Researcher: The target is thioredoxin, and every structure and every verdict on binding discussed here comes from computation, with nothing measured.
Target sequence: MSEQIKHISDASFEQDVVKSDKPVLLDFWAEWCGPCKMIAPILDEVAKDYGDKLQIAKINVDENQATPAKFGVRGIPTLILFKNGAVAAQKVGALSKSQLTAFLDSHL
Starting binder sequence: QRVDVPADRTVRFRVKPGTRTFRARATDLDTGRVYEDDLTLTITGEGDAEVEARYDRATRTLRLNVDGNFWLLLFQNLPPNADVTIRVQ
Trial 1 makes two replacements in the binder's strands, Asn65 to Gln and Leu73 to Met. What happens?

Modeller: Predicted binding is improved, so both replacements carry forward. Neither position explains it directly: residue 65 has no steady target contact before or after, and residue 73 only grazes the target's Arg74 either way. The gains lie nearby. The backbone of the binder's Arg60 now hydrogen-bonds to the target's Gln65, Thr61 meets Asp62, and Leu72 reaches Val61. The two replacements came together, so neither can be credited alone.

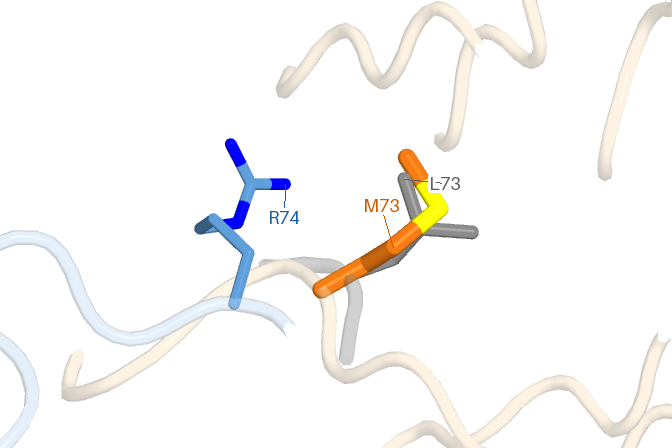
Leu73 to Met near the target's Arg74, with the old side chain in gray, the new one in orange and the target in blue. The close-ups each come from a single predicted structure, whose polar contacts are dashed; the text goes by what most predictions agree on, which may be fewer bonds.

Researcher: Trial 2 is a single replacement in the loop, Phe70 to Thr. How does it fare?

Modeller: It is predicted to be strongly deleterious, and Phe70 stays. In the running best, Phe70 lies against the target's Trp32, Cys33 and Pro35, and its backbone pairs with that of Ile76. With Thr, the prediction settles on no reliable placement. A likely reason is that Thr is too small and polar to replace a large aromatic ring on this hydrophobic patch.

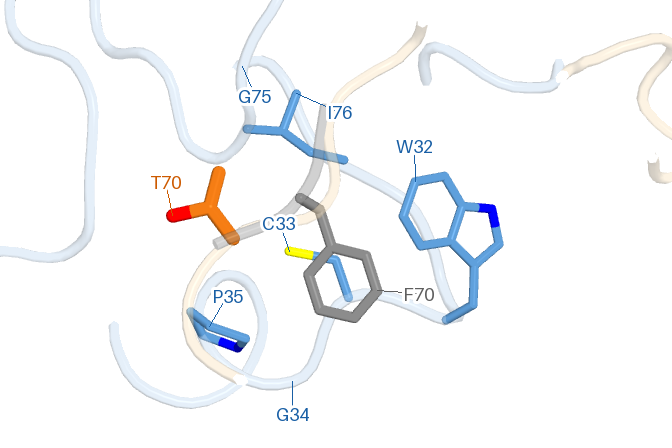
Phe70 to Thr, laid onto the earlier design's pose, beside the target's Trp32, Cys33, Pro35 and Ile76.

Researcher: Trial 3 moves one residue along the loop, with Trp71 to Ile, and adds Gln76 to Arg in the last strand.

Modeller: The predicted effect is negative, so neither is kept. Trp71 had rested on the target's Arg74 and Gly75. The binder shifts, and Ile71 takes over the place Phe70 held, against Trp32, Cys33 and Pro35, with the backbone bond to Ile76. Phe70 moves to Val92. Arg76 gains a salt bridge with Asp62 and a side-chain hydrogen bond to the backbone of Val61, while Thr59 and Thr61 lose their contacts with Asp62. The contacts alone don't settle why the exchange is unfavorable.

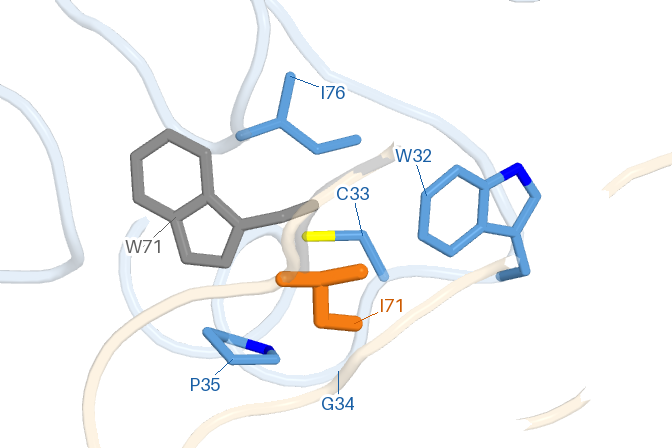
Trp71 to Ile, with the old binder laid onto the new pose, beside the target's Trp32, Cys33, Pro35 and Ile76.

Researcher: Trial 4 goes to strand 6, with Arg63 to Leu alone.

Modeller: Predicted binding is greatly reduced, and Arg63 remains. Its long side chain lies against the target's Trp32. For Leu63 no trustworthy pose emerges, so its contacts can't be read. Leu is shorter and uncharged, which may make it a poor substitute beside that ring.

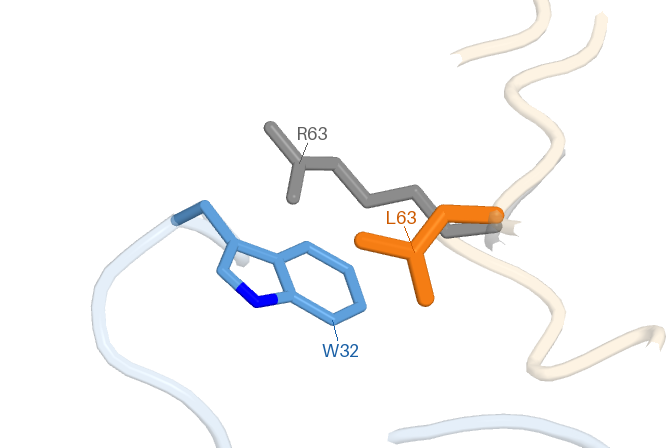
Arg63 to Leu, laid onto the earlier design's pose, beside the target's Trp32.

Researcher: Trial 5 changes three neighbors at once: Phe70 to Thr, Trp71 to Ile and Leu72 to Tyr.

Modeller: Predicted binding is improved by a large margin, and all three carry forward. The binder shifts again. Ile71 inherits the contacts Phe70 had with Trp32, Cys33, Pro35 and Ile76, while Met73 takes over from Leu72 at Trp32 and Val61. Thr70 now sits by the target's Gly75 and Gly93, and Tyr72 covers Gly75. Asn69 adds a backbone bond with Ala94. Trial 3 made a similar shift with Phe70 and Leu72 still present, so the small Thr, the aromatic Tyr or both may be what suits the new arrangement.

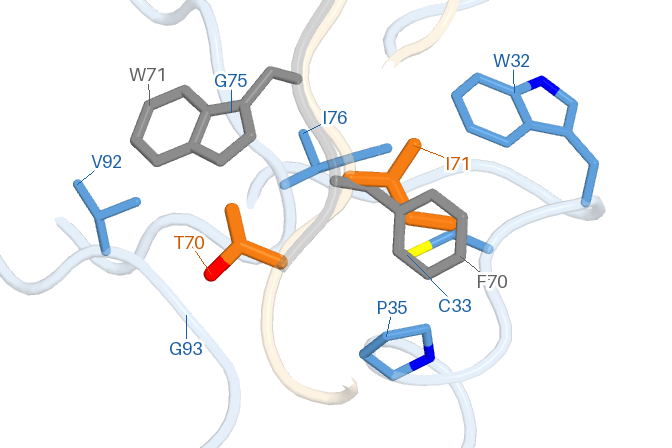
Phe70 to Thr and Trp71 to Ile, with the old binder laid onto the new pose, near the target's Trp32, Pro35, Gly75, Ile76 and Gly93.

Researcher: Trial 6 stays with nonpolar side chains: Leu39 to Met in strand 4, plus Met73 to Leu and Leu74 to Ala in strand 7.

Modeller: The set is predicted to be strongly deleterious, and none of it is kept. Before, Leu39 rests on the target's Arg74, Met73 meets Trp32 and Val61 and bonds to Arg74 through its backbone, and Leu74 has only a slight contact with Arg74. Afterwards none of the three can be placed with confidence. The contacts don't show which replacement does the harm.

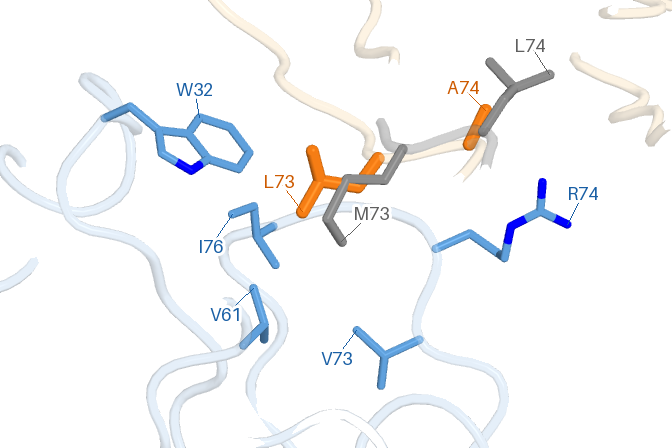
Met73 to Leu and Leu74 to Ala, laid onto the earlier design's pose, near the target's Trp32, Val61 and Arg74.

Researcher: Trial 7 combines Arg63 to Phe, Tyr72 to Trp and Leu74 to Gln.

Modeller: Again a large negative predicted effect, and the running best stands. Phe63 loses the hold on the target's Trp32, and Gln74 finds no steady partner. Trp72 leaves Gly75 for Arg74 and Val92 as the pose shifts. Ile71 gives up Cys33, and Met73 loses one of the hydrogen bonds its backbone makes to Arg74. Trp is bulkier than Tyr, which may help push the binder out of position, but the three replacements can't be separated.

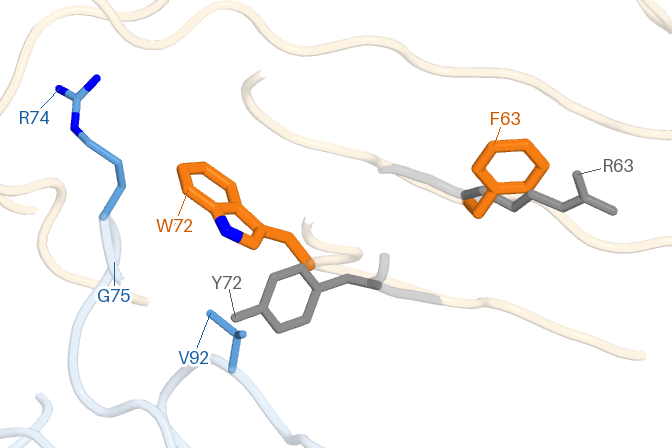
Tyr72 to Trp and Arg63 to Phe, with the old binder laid onto the new pose, near the target's Arg74, Gly75 and Val92.

Researcher: Trial 8 puts Lys at two of those positions: Arg63 to Lys and Tyr72 to Lys.

Modeller: Predicted binding is far lower, so both are dropped. Arg63 had covered the target's Trp32 and Tyr72 its Gly75; neither Lys is given a dependable position. At 72, the swap trades an aromatic ring for a positive charge near the target's own Arg74, which may be unfavorable. The pair doesn't reveal each residue's share.

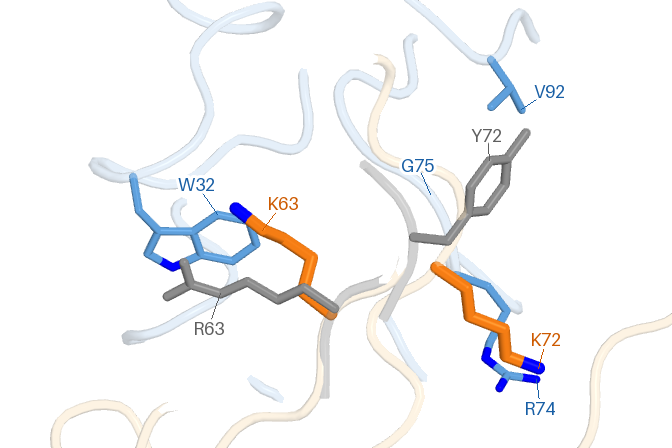
Tyr72 to Lys and Arg63 to Lys, laid onto the earlier design's pose, near the target's Trp32, Arg74 and Gly75.

Researcher: Trial 9 tests Gln76 to Arg by itself on the running best.

Modeller: Predicted binding is essentially unchanged, and Gln76 stays. Both side chains make only slight contact with the target's Gln65. Arg76 doesn't form the salt bridge with Asp62 seen in trial 3, so its added charge appears to find no partner here.

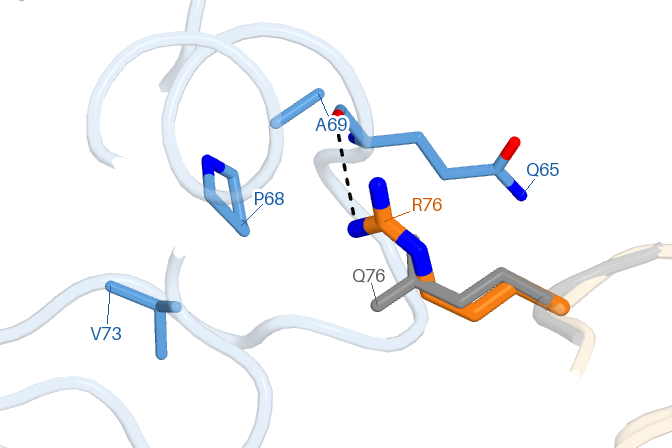
Gln76 to Arg near the target's Gln65 and Pro68.

Researcher: Trial 10 pairs Tyr72 to Ile with Gln76 to Met.

Modeller: This is predicted to be strongly deleterious, and neither is adopted. Tyr72 had covered the target's Gly75. Ile72 instead takes the contacts that belong to Ile71 in the running best: Trp32, Cys33, Pro35 and the backbone bond with Ile76. Met76 moves to Pro68. A second Ile beside the first may compete for the same hydrophobic patch, though Met76 could also contribute.

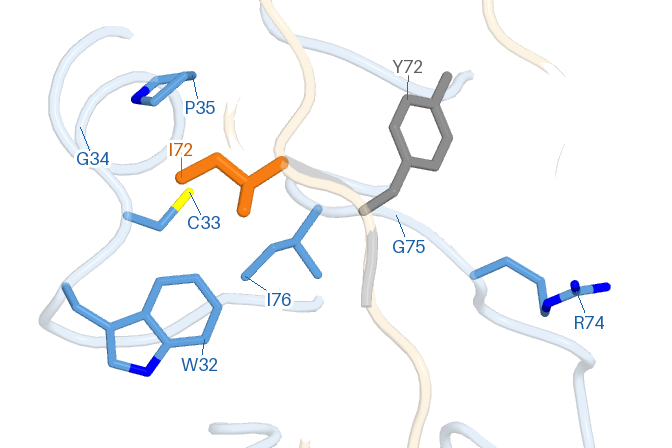
Tyr72 to Ile near the target's Trp32, Cys33, Pro35, Gly75 and Ile76.

Researcher: Trial 11 is Asp37 to Ser, alone, in strand 4.

Modeller: Predicted binding is greatly reduced, so Asp37 is retained. It forms a salt bridge with the target's Arg74. Ser is shorter and uncharged and can't replace that link, a plausible reason why the prediction no longer yields a confident arrangement.

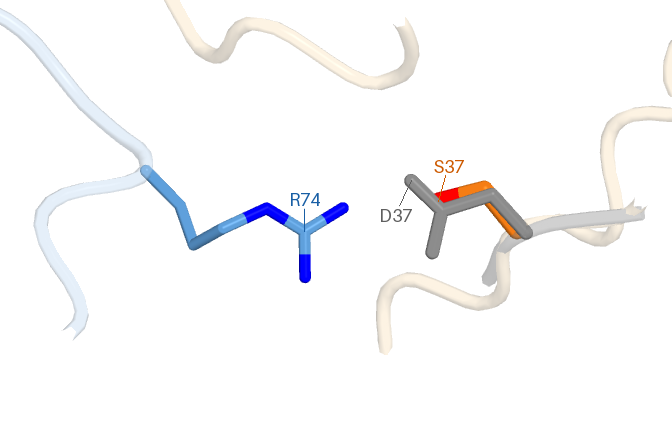
Asp37 to Ser, laid onto the earlier design's pose, beside the target's Arg74.

Researcher: Trial 12 changes the loop just ahead of the contact residues, with Gly68 to Pro.

Modeller: It is predicted to be beneficial, and Pro68 joins the running best. Direct contact is slight: Gly68 just reaches the target's Pro35 and Met38, and Pro68 only Pro35. Elsewhere Asn69 now meets Ala94, Met73 meets Arg74, and the backbone of Leu74 hydrogen-bonds to Arg74, while Ile71 loses Cys33. Pro is more rigid than Gly, so it may steady the loop.

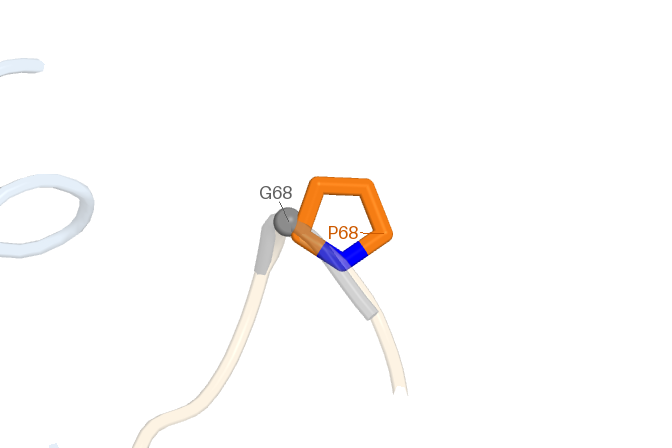
Gly68 to Pro in the binder's loop, with no target residue close enough to be drawn.

Researcher: Trial 13 also brings in a Pro, three residues on: Ile71 to Pro.

Modeller: Here the predicted effect is negative, and large. Ile71 stays. It lies on the target's Trp32 and Pro35 and pairs with the backbone of Ile76. Pro71 ends up in a different pose, against Thr78, Gln90 and Val92. Pro lacks the backbone N–H of other residues, which probably suits it poorly to a position that bonds through its backbone.

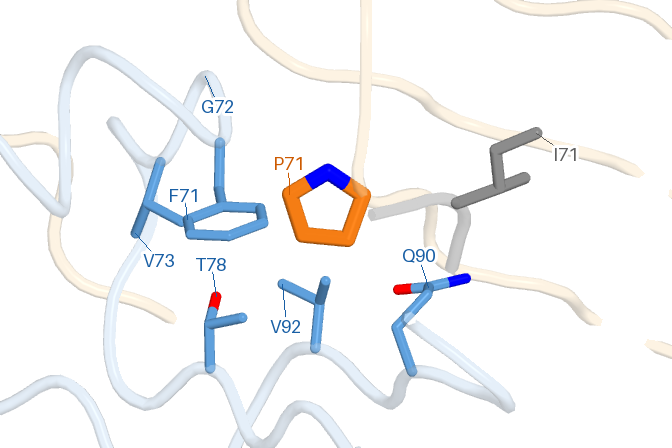
Ile71 to Pro, with the old binder laid onto the new pose, near the target's Thr78, Gln90 and Val92.

Researcher: Trial 14 makes milder changes: Arg63 to Lys, Ile71 to Val and Tyr72 to Leu.

Modeller: Predicted binding still falls sharply, and all three are rejected. Lys63 keeps its contact with the target's Trp32, and Val71 keeps Trp32, Pro35 and the backbone bond with Ile76. The visible loss is at 72, where Leu only skims Arg74 and Gly75. Losing the aromatic ring may matter most, but the combination leaves that unproven.

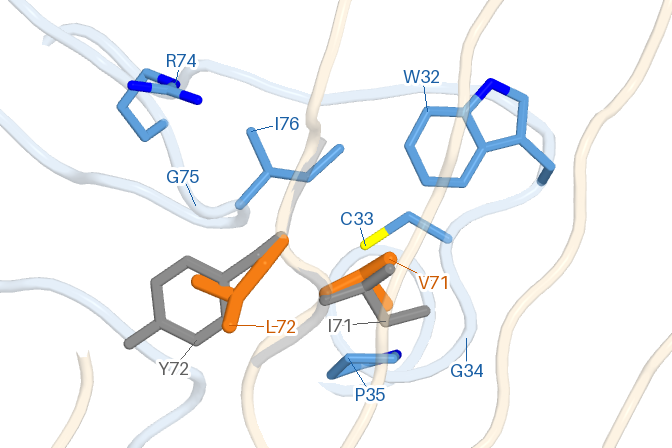
Ile71 to Val and Tyr72 to Leu near the target's Trp32, Pro35, Gly75 and Ile76.

Researcher: Trial 15 has Ile71 to Leu, Tyr72 to Asn and Leu74 to Glu.

Modeller: The trio is predicted to be strongly deleterious and goes no further. Ile71 and Tyr72 hold their usual contacts beforehand, and Leu74 bonds to the target's Arg74 through its backbone. Afterwards none of the new residues has a reliable position. Asn lacks the ring of Tyr, which may be part of the trouble.

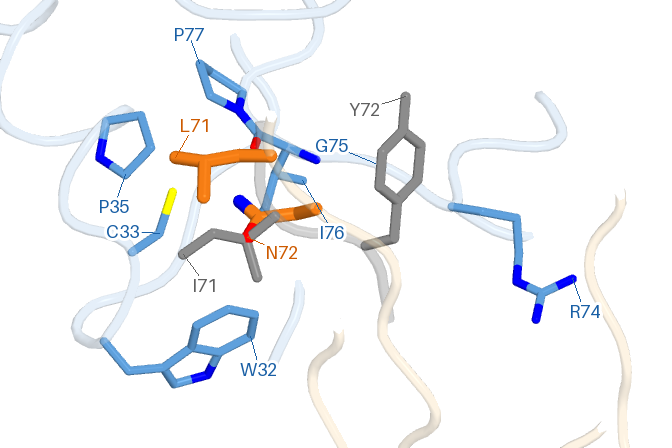
Ile71 to Leu and Tyr72 to Asn, laid onto the earlier design's pose, near the target's Trp32, Pro35, Gly75 and Ile76.

Researcher: Trial 16 spreads out: Asp8 to Val and Asn77 to Thr in loops, and Met73 to Phe in strand 7.

Modeller: Predicted binding is reduced, and the running best is unaltered. Residue 8 has no steady contact either way. Phe73 preserves every contact of Met73, with the target's Trp32, Val61 and Arg74. Asn77, however, loses its hydrogen bond to Gln65 when it becomes Thr, and Leu74 loses its backbone bond to Arg74. Those losses fit the result without assigning blame.

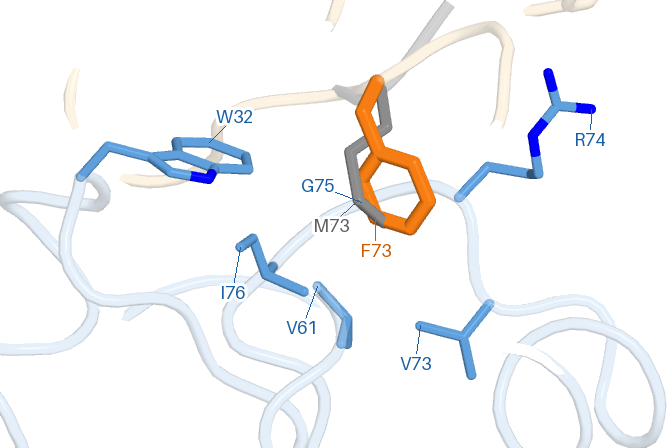
Met73 to Phe near the target's Trp32, Val61 and Arg74.

Researcher: Trial 17 takes Asp37 to Asn, Phe75 to Asn and Gln76 to Arg together.

Modeller: Predicted binding is improved, and all three carry forward. Asn37 gives up the salt bridge and touches the target's Arg74 only lightly. Residue 75 has no steady contact before or after. Arg76 keeps the side-chain hydrogen bond Gln76 made to the backbone of Val61, rests on Val61 and adds a salt bridge with Asp62. That new charge pairing may offset the one lost at 37, but the trio isn't separated.

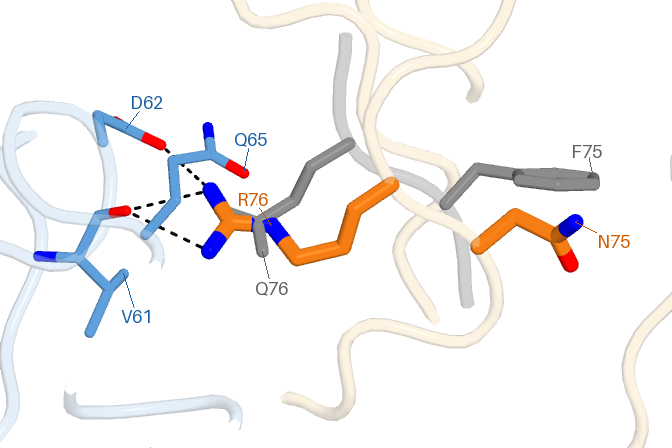
Gln76 to Arg and Phe75 to Asn near the target's Val61, Asp62 and Gln65.

Researcher: Trial 18 returns to position 37, with Asn37 to Phe alone.

Modeller: It is predicted to be deleterious, so Asn37 stays. Phe37 has no steady target contact. Arg76 loses its salt bridge with Asp62, turning to Gln65, and Asn77 loses its bond to Gln65. A bulky nonpolar ring seems a poor fit where a small polar residue sat near the charged Arg74.

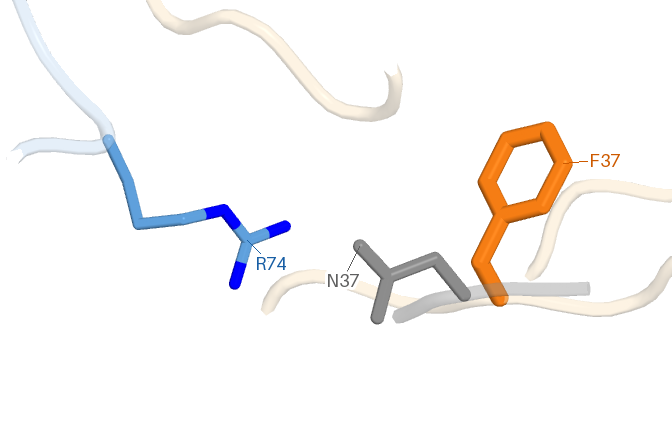
Asn37 to Phe near the target's Arg74.

Researcher: Which design finishes as the overall best, and what does this target want from a binder?

Modeller: The design from trial 17 does, with predicted binding far better than the start.
Final binder sequence: QRVDVPADRTVRFRVKPGTRTFRARATDLDTGRVYENDLTLTITGEGDAEVEARYDRATRTLRLQVDPNTIYMLNRNLPPNADVTIRVQ

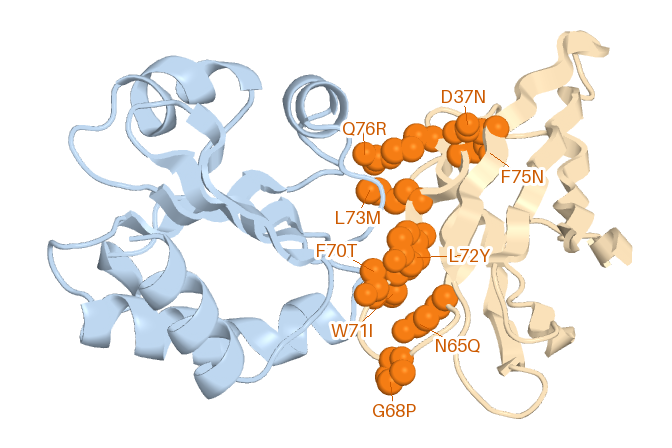
The whole final complex, with the target in pale blue, the binder in pale orange and the side chains that differ from the start as orange spheres.

Modeller: The predictions favor a hydrophobic residue at 71, against the target's Trp32, Cys33 and Pro35, with its backbone free to pair with Ile76. Pro fails there on its own; Val and Leu appear only in losing sets, so they remain open. Beside it, small Thr70 suits Gly75 and Gly93, but only alongside the changes at 71 and 72. Tyr72 covers Gly75, and all five alternatives lose, though always in company. Met73 spans Trp32, Val61 and Arg74; Leu and Phe there belong to losing sets too.

Arg63 belongs against Trp32: Leu alone is strongly unfavorable, and Lys and Phe fare no better in combinations. Arg76 can pair with Asp62, yet it is neutral alone in trial 9 and helpful only within a later set. Position 37, facing Arg74, favors Asp or Asn over Ser or Phe, with Asn supported only in company. Pro68 helps by itself.

What to avoid, then, is Pro at 71, a nonpolar residue at 63 or 37, and judging a loop residue without its neighbors: Phe70 to Thr is harmful alone, yet part of the largest predicted gain.